Sequence changes in a minibinder against a DUF2442 domain protein

The starting design was a 94-residue minibinder modelled with its fourth strand paired along a strand of the target, a DUF2442 domain-containing protein from an Actinomycetes bacterium. All structures and outcomes described here are computed predictions, untested by experiment.

Target: MTPPHHLPSVVGVAVLRPHVMRLLFDDGVVRDIQYVPGQVTGAMVTPLEDPGYFAQVRVDVDAGTVAWPNGLDLAPEVLHGDYEAENPLGFYDITPDRQPA

Starting design: SKKLKEAVKQIFKYWLPGVLEEEEEEEEPIRFIFEGEEEEEVEASGSFTEVMYNYLQESKNTIRVKIKKGGEVITVTFSAEKFLKLAKKLAKQQ

Co-folded model of the target and the binder:
């Protein structure tokens, strides 16, 4: 079966509260993503423990995803929920309609 | 156009529902601080949809705005081009 031809692309990101961001995708999908400090260690993710640094997230227009000043970016298809990441880097989907009640 | 402006409004209501709760009368206006140029911030107040629609029409880059409402601050960053493309697609569905 031929997969969809279009990969999801992040249009925007809103930092709603410490370590929580809400993404808007180019197909209108909205996802709430939480970074959980301490789940993963590494030079690229450790700065995210600081909420002020986390809030510096931006849209990388060419990559179609979110990125931080140190070059960390995330896979947009994982953020969109199309694929399960083998290494989520401490990021979890907390979108209200996608979690068991 | 009216259809495009309405689509912009609907996207923000869907993406950021708390920002457009204009059904309740606010004692203070919602404040927006844009980073349209490198270090210069532009403050605006009034109707969110009107301000954002006008800003979107003039920008070709990433828009970063701090939205202040009732002591809360939400930092929003988005691509003006991609946002308008989504809005245009939704406007055509009407």
């Amino acid at each position: 079966m031929t997969p969809p031809h279009h990969l999801p692309s992040v249009v925007g990101v809103a930092v709603l509260r410490p370590h929580v961001m809400r993404l808007l995708f180019d197909d209108g999908v909205v996802r709430d993503i939480q970074y959980v400090p301490g789940q993963v260690t590494g030079a690229m993710v450790t700065p995210l423990e600081d909420p002020g640094y986390f809030a510096q997230v931006r849209v990388d227009v060419d990559a179609g995803t979110v990125a931080w000043p140190n070059g960390l970016d995330l896979a947009p298809e994982v953020l969109h929920g199309d694929y399960e990441a083998e290494n989520p880097l401490g990021f979890y989907d907390i979108t209200p309609d996608r979690q068991p009640a | 156009s009216k259809k495009l402006k309405e689509a912009v409004k609907q996207i923000f209501k869907y993406w950021l529902p708390g920002v457009l709760e204009e059904e309740e009368e606010e004692e203070e206006p919602i404040r927006f601080i844009f980073e349209g140029e490198e270090e210069e911030e532009v403050e605006a107040s009034g109707s969110f949809t009107e301000v954002m629609y006008n800003y979107l029409q003039e920008s070709k880059n990433t828009i970063r705005v701090k939205i202040k409402k009732g002591g809360e601050v939400i930092t929003v960053t988005f691509s003006a081009e991609k946002f308008l493309k989504l809005a245009k697609k939704l406007a055509k569905q009407q």

Binder T75, T77 and S79 formed backbone hydrogen bonds with target V15, V13 and V11, respectively, while binder V76 rested on target A14. From the binder's first helix, W15 lay across target G12, V13, A14, R22, L24 and V30 and hydrogen-bonded to R22. Binder I11, F83 and L86 gathered around target L24. This design served as the first lead, and all changes below were in the binder.

Design 1. With F78H/K82F/F83V, predicted affinity fell sharply. In the third helix, phenylalanine 82 could not make the lysine's hydrogen bonds to target S9 and V61, and the smaller valine 83 no longer reached target L24. Position 78 stayed at the fringe of the interface. Both losses may have mattered, and the starting design remained the lead.

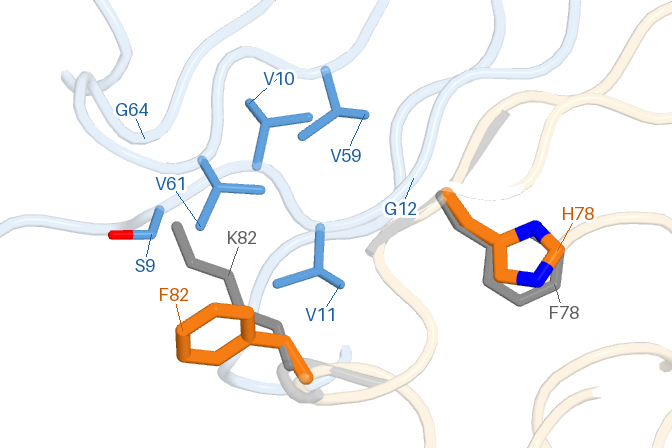
K82F and F78H near target S9, V11 and V61, with old side chains in gray, new ones in orange and target residues in blue. Only one of the repeated predictions is pictured each time, with dashes for its possible hydrogen bonds; some don't hold up in repeat predictions, and the text doesn't count them.

Design 2. Y14R/F78I came out ahead in the prediction. In the first helix, residue 14 traded packing against target V30 for a hydrogen bond to the backbone of target G28. I78 only grazed the target, like the phenylalanine before it, and binder L16 gained contact with target A14. Neither change was tested alone, and both entered the current lead.

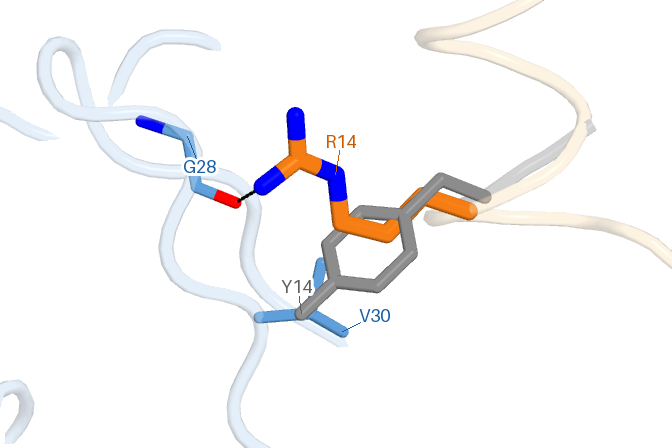
Y14R beside target G28 and V30.

Design 3. R14V/P17W left predicted affinity about the same. Valine gave up the hydrogen bond to target G28, while the tryptophan, in a loop, lay against target R22 and P96 and bonded to R22 through its backbone. Gains and losses may have cancelled, and neither change was kept.

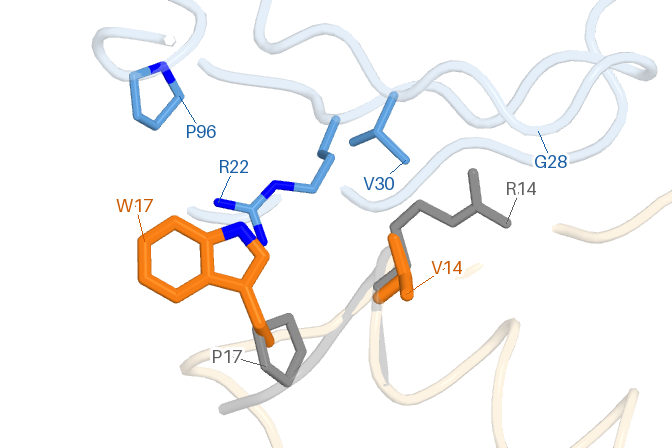
P17W and R14V with target R22, G28, V30 and P96.

Design 4. R64K/V76Y/L86F was predicted to impair binding. In the third strand, arginine 64 had hydrogen-bonded to the backbone of target A55 and V57, whereas lysine, with fewer donor groups, held no steady contact. F86 shifted from target L24 toward D26 and D27, and Y76 still met target A14. The cost could not be assigned to one change, and the lead stood.

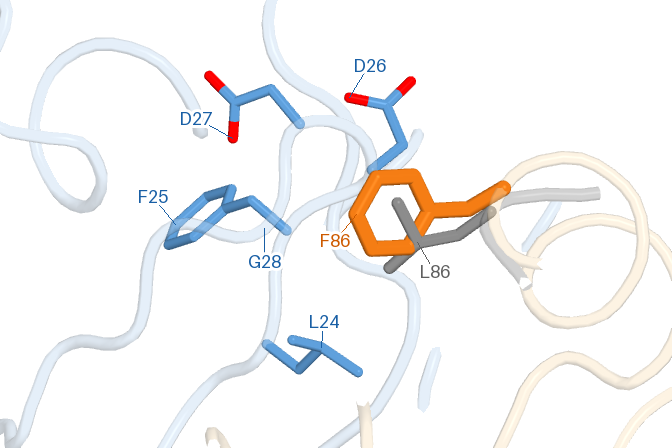
L86F beside target residues L24 to G28.

Design 5. Predicted affinity rose with E40I/T77S/S79N. The strand pairing persisted, S77 added a hydrogen bond to the backbone of target V59, and the longer N79 packed against target V11 and V61. Binder E35 gained a salt bridge to target R58, although binder K82 lost its bond to target V61. Position 40 made no lasting target contact, so the fourth-strand changes seemed the likelier contributors. All three were carried forward.

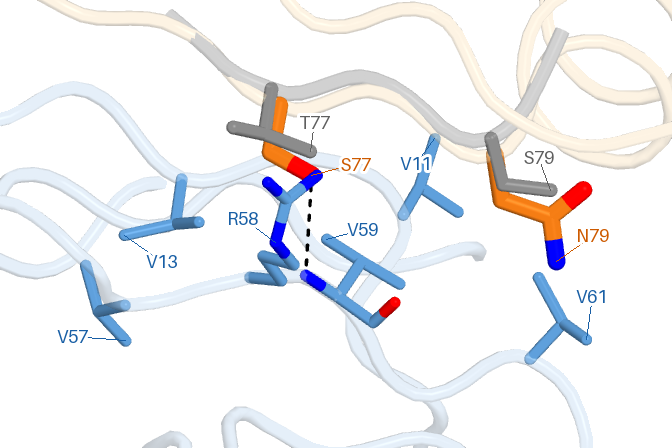
T77S and S79N with target V11, V13, R58, V59 and V61.

Design 6. R14H/S77D came out level with the current lead in the prediction. Histidine preserved the bond to target G28 and touched target V30. Aspartate reproduced the serine's contacts, forming no salt bridge with nearby target R58. These similar contacts fit the outcome, and the lead was unchanged.

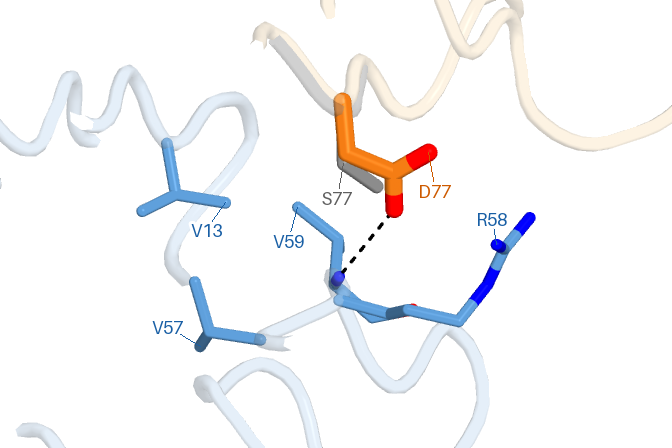
S77D with target V13, V57, R58 and V59.

Design 7. R14A/I74E/L86F was expected to reduce affinity. Alanine lost the bond to target G28, F86 again left target L24, and E74 made little contact. Binder W15 and F83 also lost their packing on target A14 and V11, respectively, suggesting a looser hydrophobic interface. The changes were dropped.

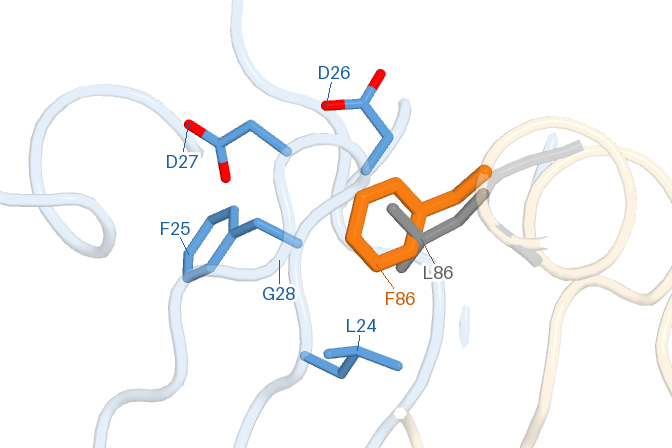
L86F with target L24, D26, D27 and G28.

Design 8. After A44T/R64K/L86E, predicted affinity was essentially unchanged. K64 kept a bond to target V57 but not A55, E86 only skirted acidic target D26 and D27, and loop residue 44 had no stable target contact. The contacts did not explain why these losses were tolerated. The lead stayed as it was.

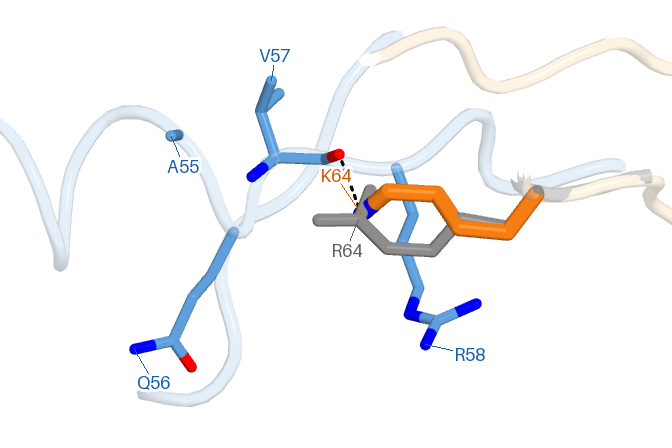
R64K beside target A55, Q56, V57 and R58.

Design 9. Predicted affinity decreased with I11F/N79M/L86I. F11 still met target L24, but M79 moved its packing from target V11 to V59, and I86 left target L24 and G28 for V11 and D26. Binder F83 lost contact with target V11. The new nonpolar shapes may have fitted this surface less well, and none was retained.

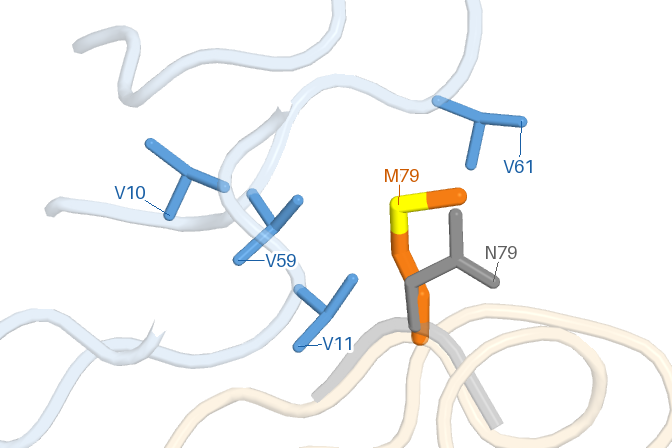
N79M with target V10, V11, V59 and V61.

Design 10. I74V/T75P made little difference to predicted binding. Proline packed against target V15 and kept the backbone hydrogen bond to it, presumably through its carbonyl, since proline has no amide hydrogen. V74 remained peripheral. Losses elsewhere, including the bridge from binder E35 to target R58, may have offset the added packing, and the pair was not adopted.

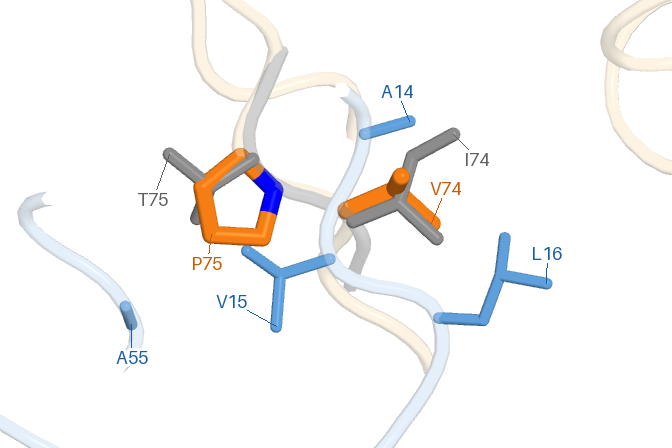
T75P and I74V near target A14, V15 and L16.

Design 11. N61E/V76K came out far behind in the prediction. Valine 76 had packed on target A14, whereas lysine only brushed it, and binder W15 and F83 lost contact with target A14 and V11, respectively. Binder loop residue 61 lost only a marginal contact. A charge in this nonpolar patch was the more plausible cause, though it was not isolated. Both changes were discarded.

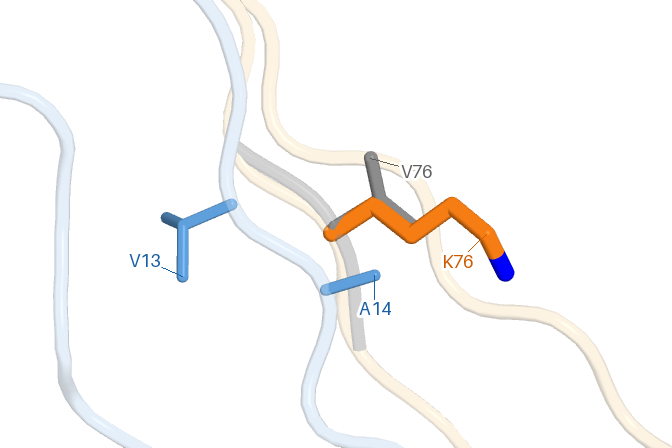
V76K beside target V13 and A14.

Design 12. Predicted affinity fell with S77G/I78F. Glycine kept the strand bond to target V13 but lost the contacts with target R58 and V59, and the salt bridge from binder E35 disappeared. Its flexibility may also have loosened the strand. The restored F78 made only glancing contact, and the current lead was kept.

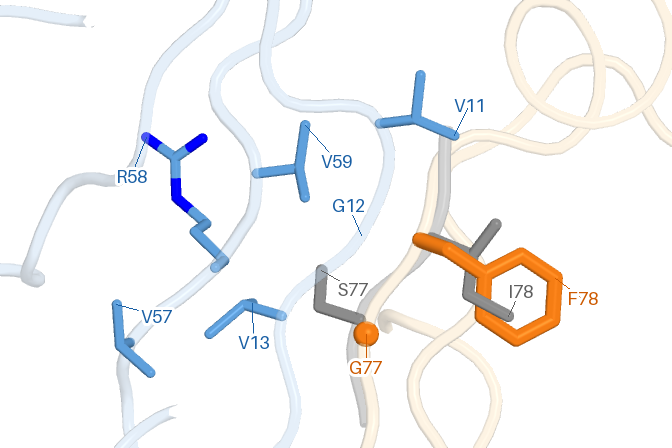
S77G and I78F with target V11, V13, R58 and V59.

Design 13. A44T/S77D/L86R was predicted to improve binding. This time D77 formed a salt bridge with target R58 while retaining the serine's contacts. R86 left target L24 and hydrogen-bonded to the backbone of target D27, placing a positive charge by an acidic loop. T44 made no steady contact. Because S77D and A44T had each appeared in a neutral design, the gain may have depended on R86 or on the combination. All three joined the current lead.

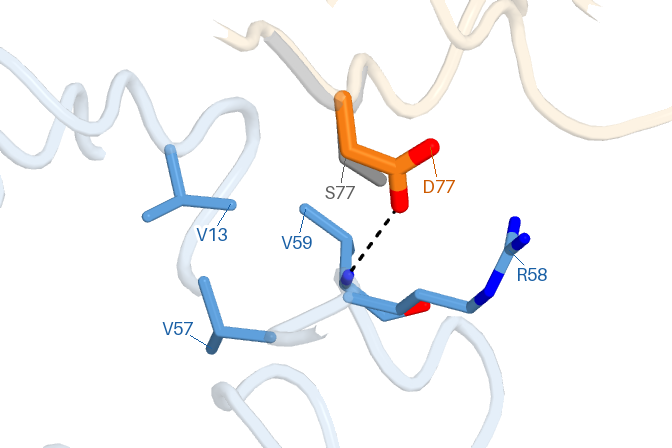
S77D alongside target V13, V57, R58 and V59.

Design 14. N61Y/D77W came out behind in the prediction. Tryptophan lay against target R58 and V59 but replaced neither the salt bridge nor the hydrogen bond to them, and Y61 had no lasting contact. Binder E35 and R64 also lost polar links to the target, perhaps displaced by the bulky ring. Neither change was kept.

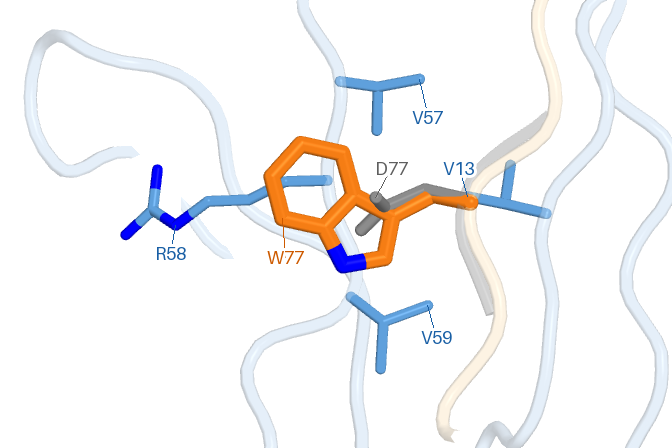
D77W with target V13, V57, R58 and V59.

Design 15. With W15M/T75P/D77M, predicted affinity decreased. M15 covered only target G12, V13 and L24, a fraction of the tryptophan's footprint, and both salt bridges to target R58 were lost. T75P had been tolerated in design 10, which pointed toward the two methionines without separating them. The lead stood.

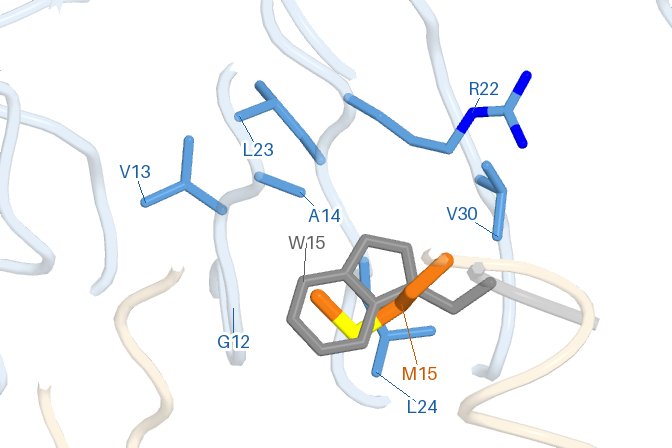
W15M among target G12, V13, A14, R22, L24 and V30.

Design 16. N61K/I74V/T75N was expected to leave affinity about the same. N75 kept the backbone bond to target V15 and added packing there, while the shorter V74 loosened its contact with target L16. K61 did not engage the target steadily. These small shifts may have balanced, and the changes were not adopted.

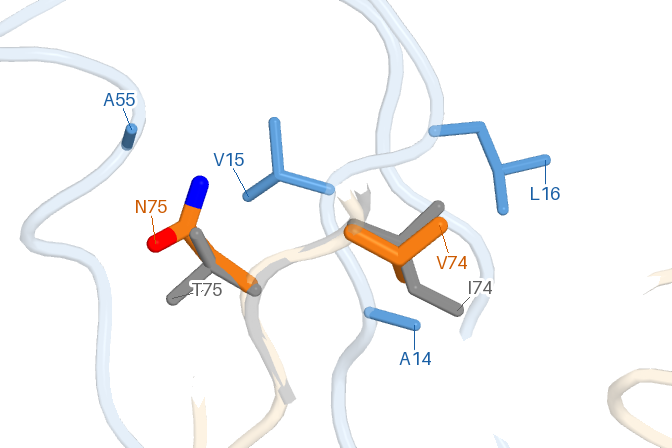
T75N and I74V near target A14, V15 and L16.

The best design overall was design 13, which differed from the start by Y14R/E40I/A44T/T77D/F78I/S79N/L86R. It came out far ahead of the starting design in the prediction, and its interface was modelled with confidence.

Final design: SKKLKEAVKQIFKRWLPGVLEEEEEEEEPIRFIFEGEEEIEVETSGSFTEVMYNYLQESKNTIRVKIKKGGEVITVDINAEKFLKRAKKLAKQQ

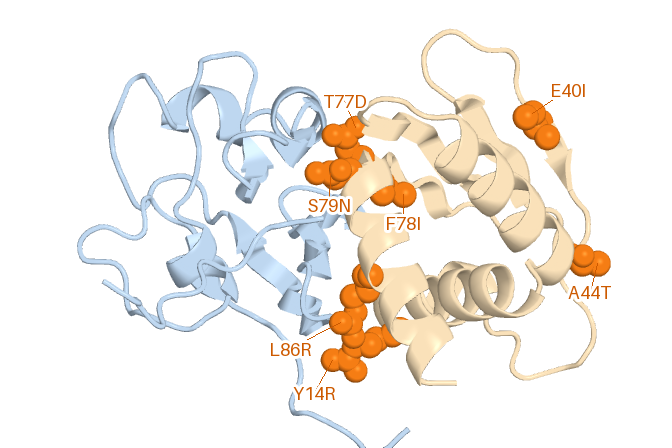
The final complex, with the target in pale blue, the binder in pale orange and side chains that differ from the start as orange spheres.

For this target, the predictions favored a binder strand paired through positions 75, 77 and 79 with target V15, V13 and V11. Beside it they favored nonpolar cover of target V11, A14 and L24 by a broad aromatic at binder position 15, together with I11, V76 and F83. Around that core, the preferred binder residues were polar: serine or aspartate at 77 facing target R58 and V59, asparagine at 79, lysine at 82 by target S9, and arginine at 86 by the acidic loop, supported by E35 and R64 near target R58. Binder position 75 tolerated varied side chains. Designs fared worse when they shrank binder residue 15 or 83, or placed lysine at 76, phenylalanine at 82 or 86, or glycine or a large nonpolar residue at 77. Since every change was made alongside others, these single-position preferences remain inferences.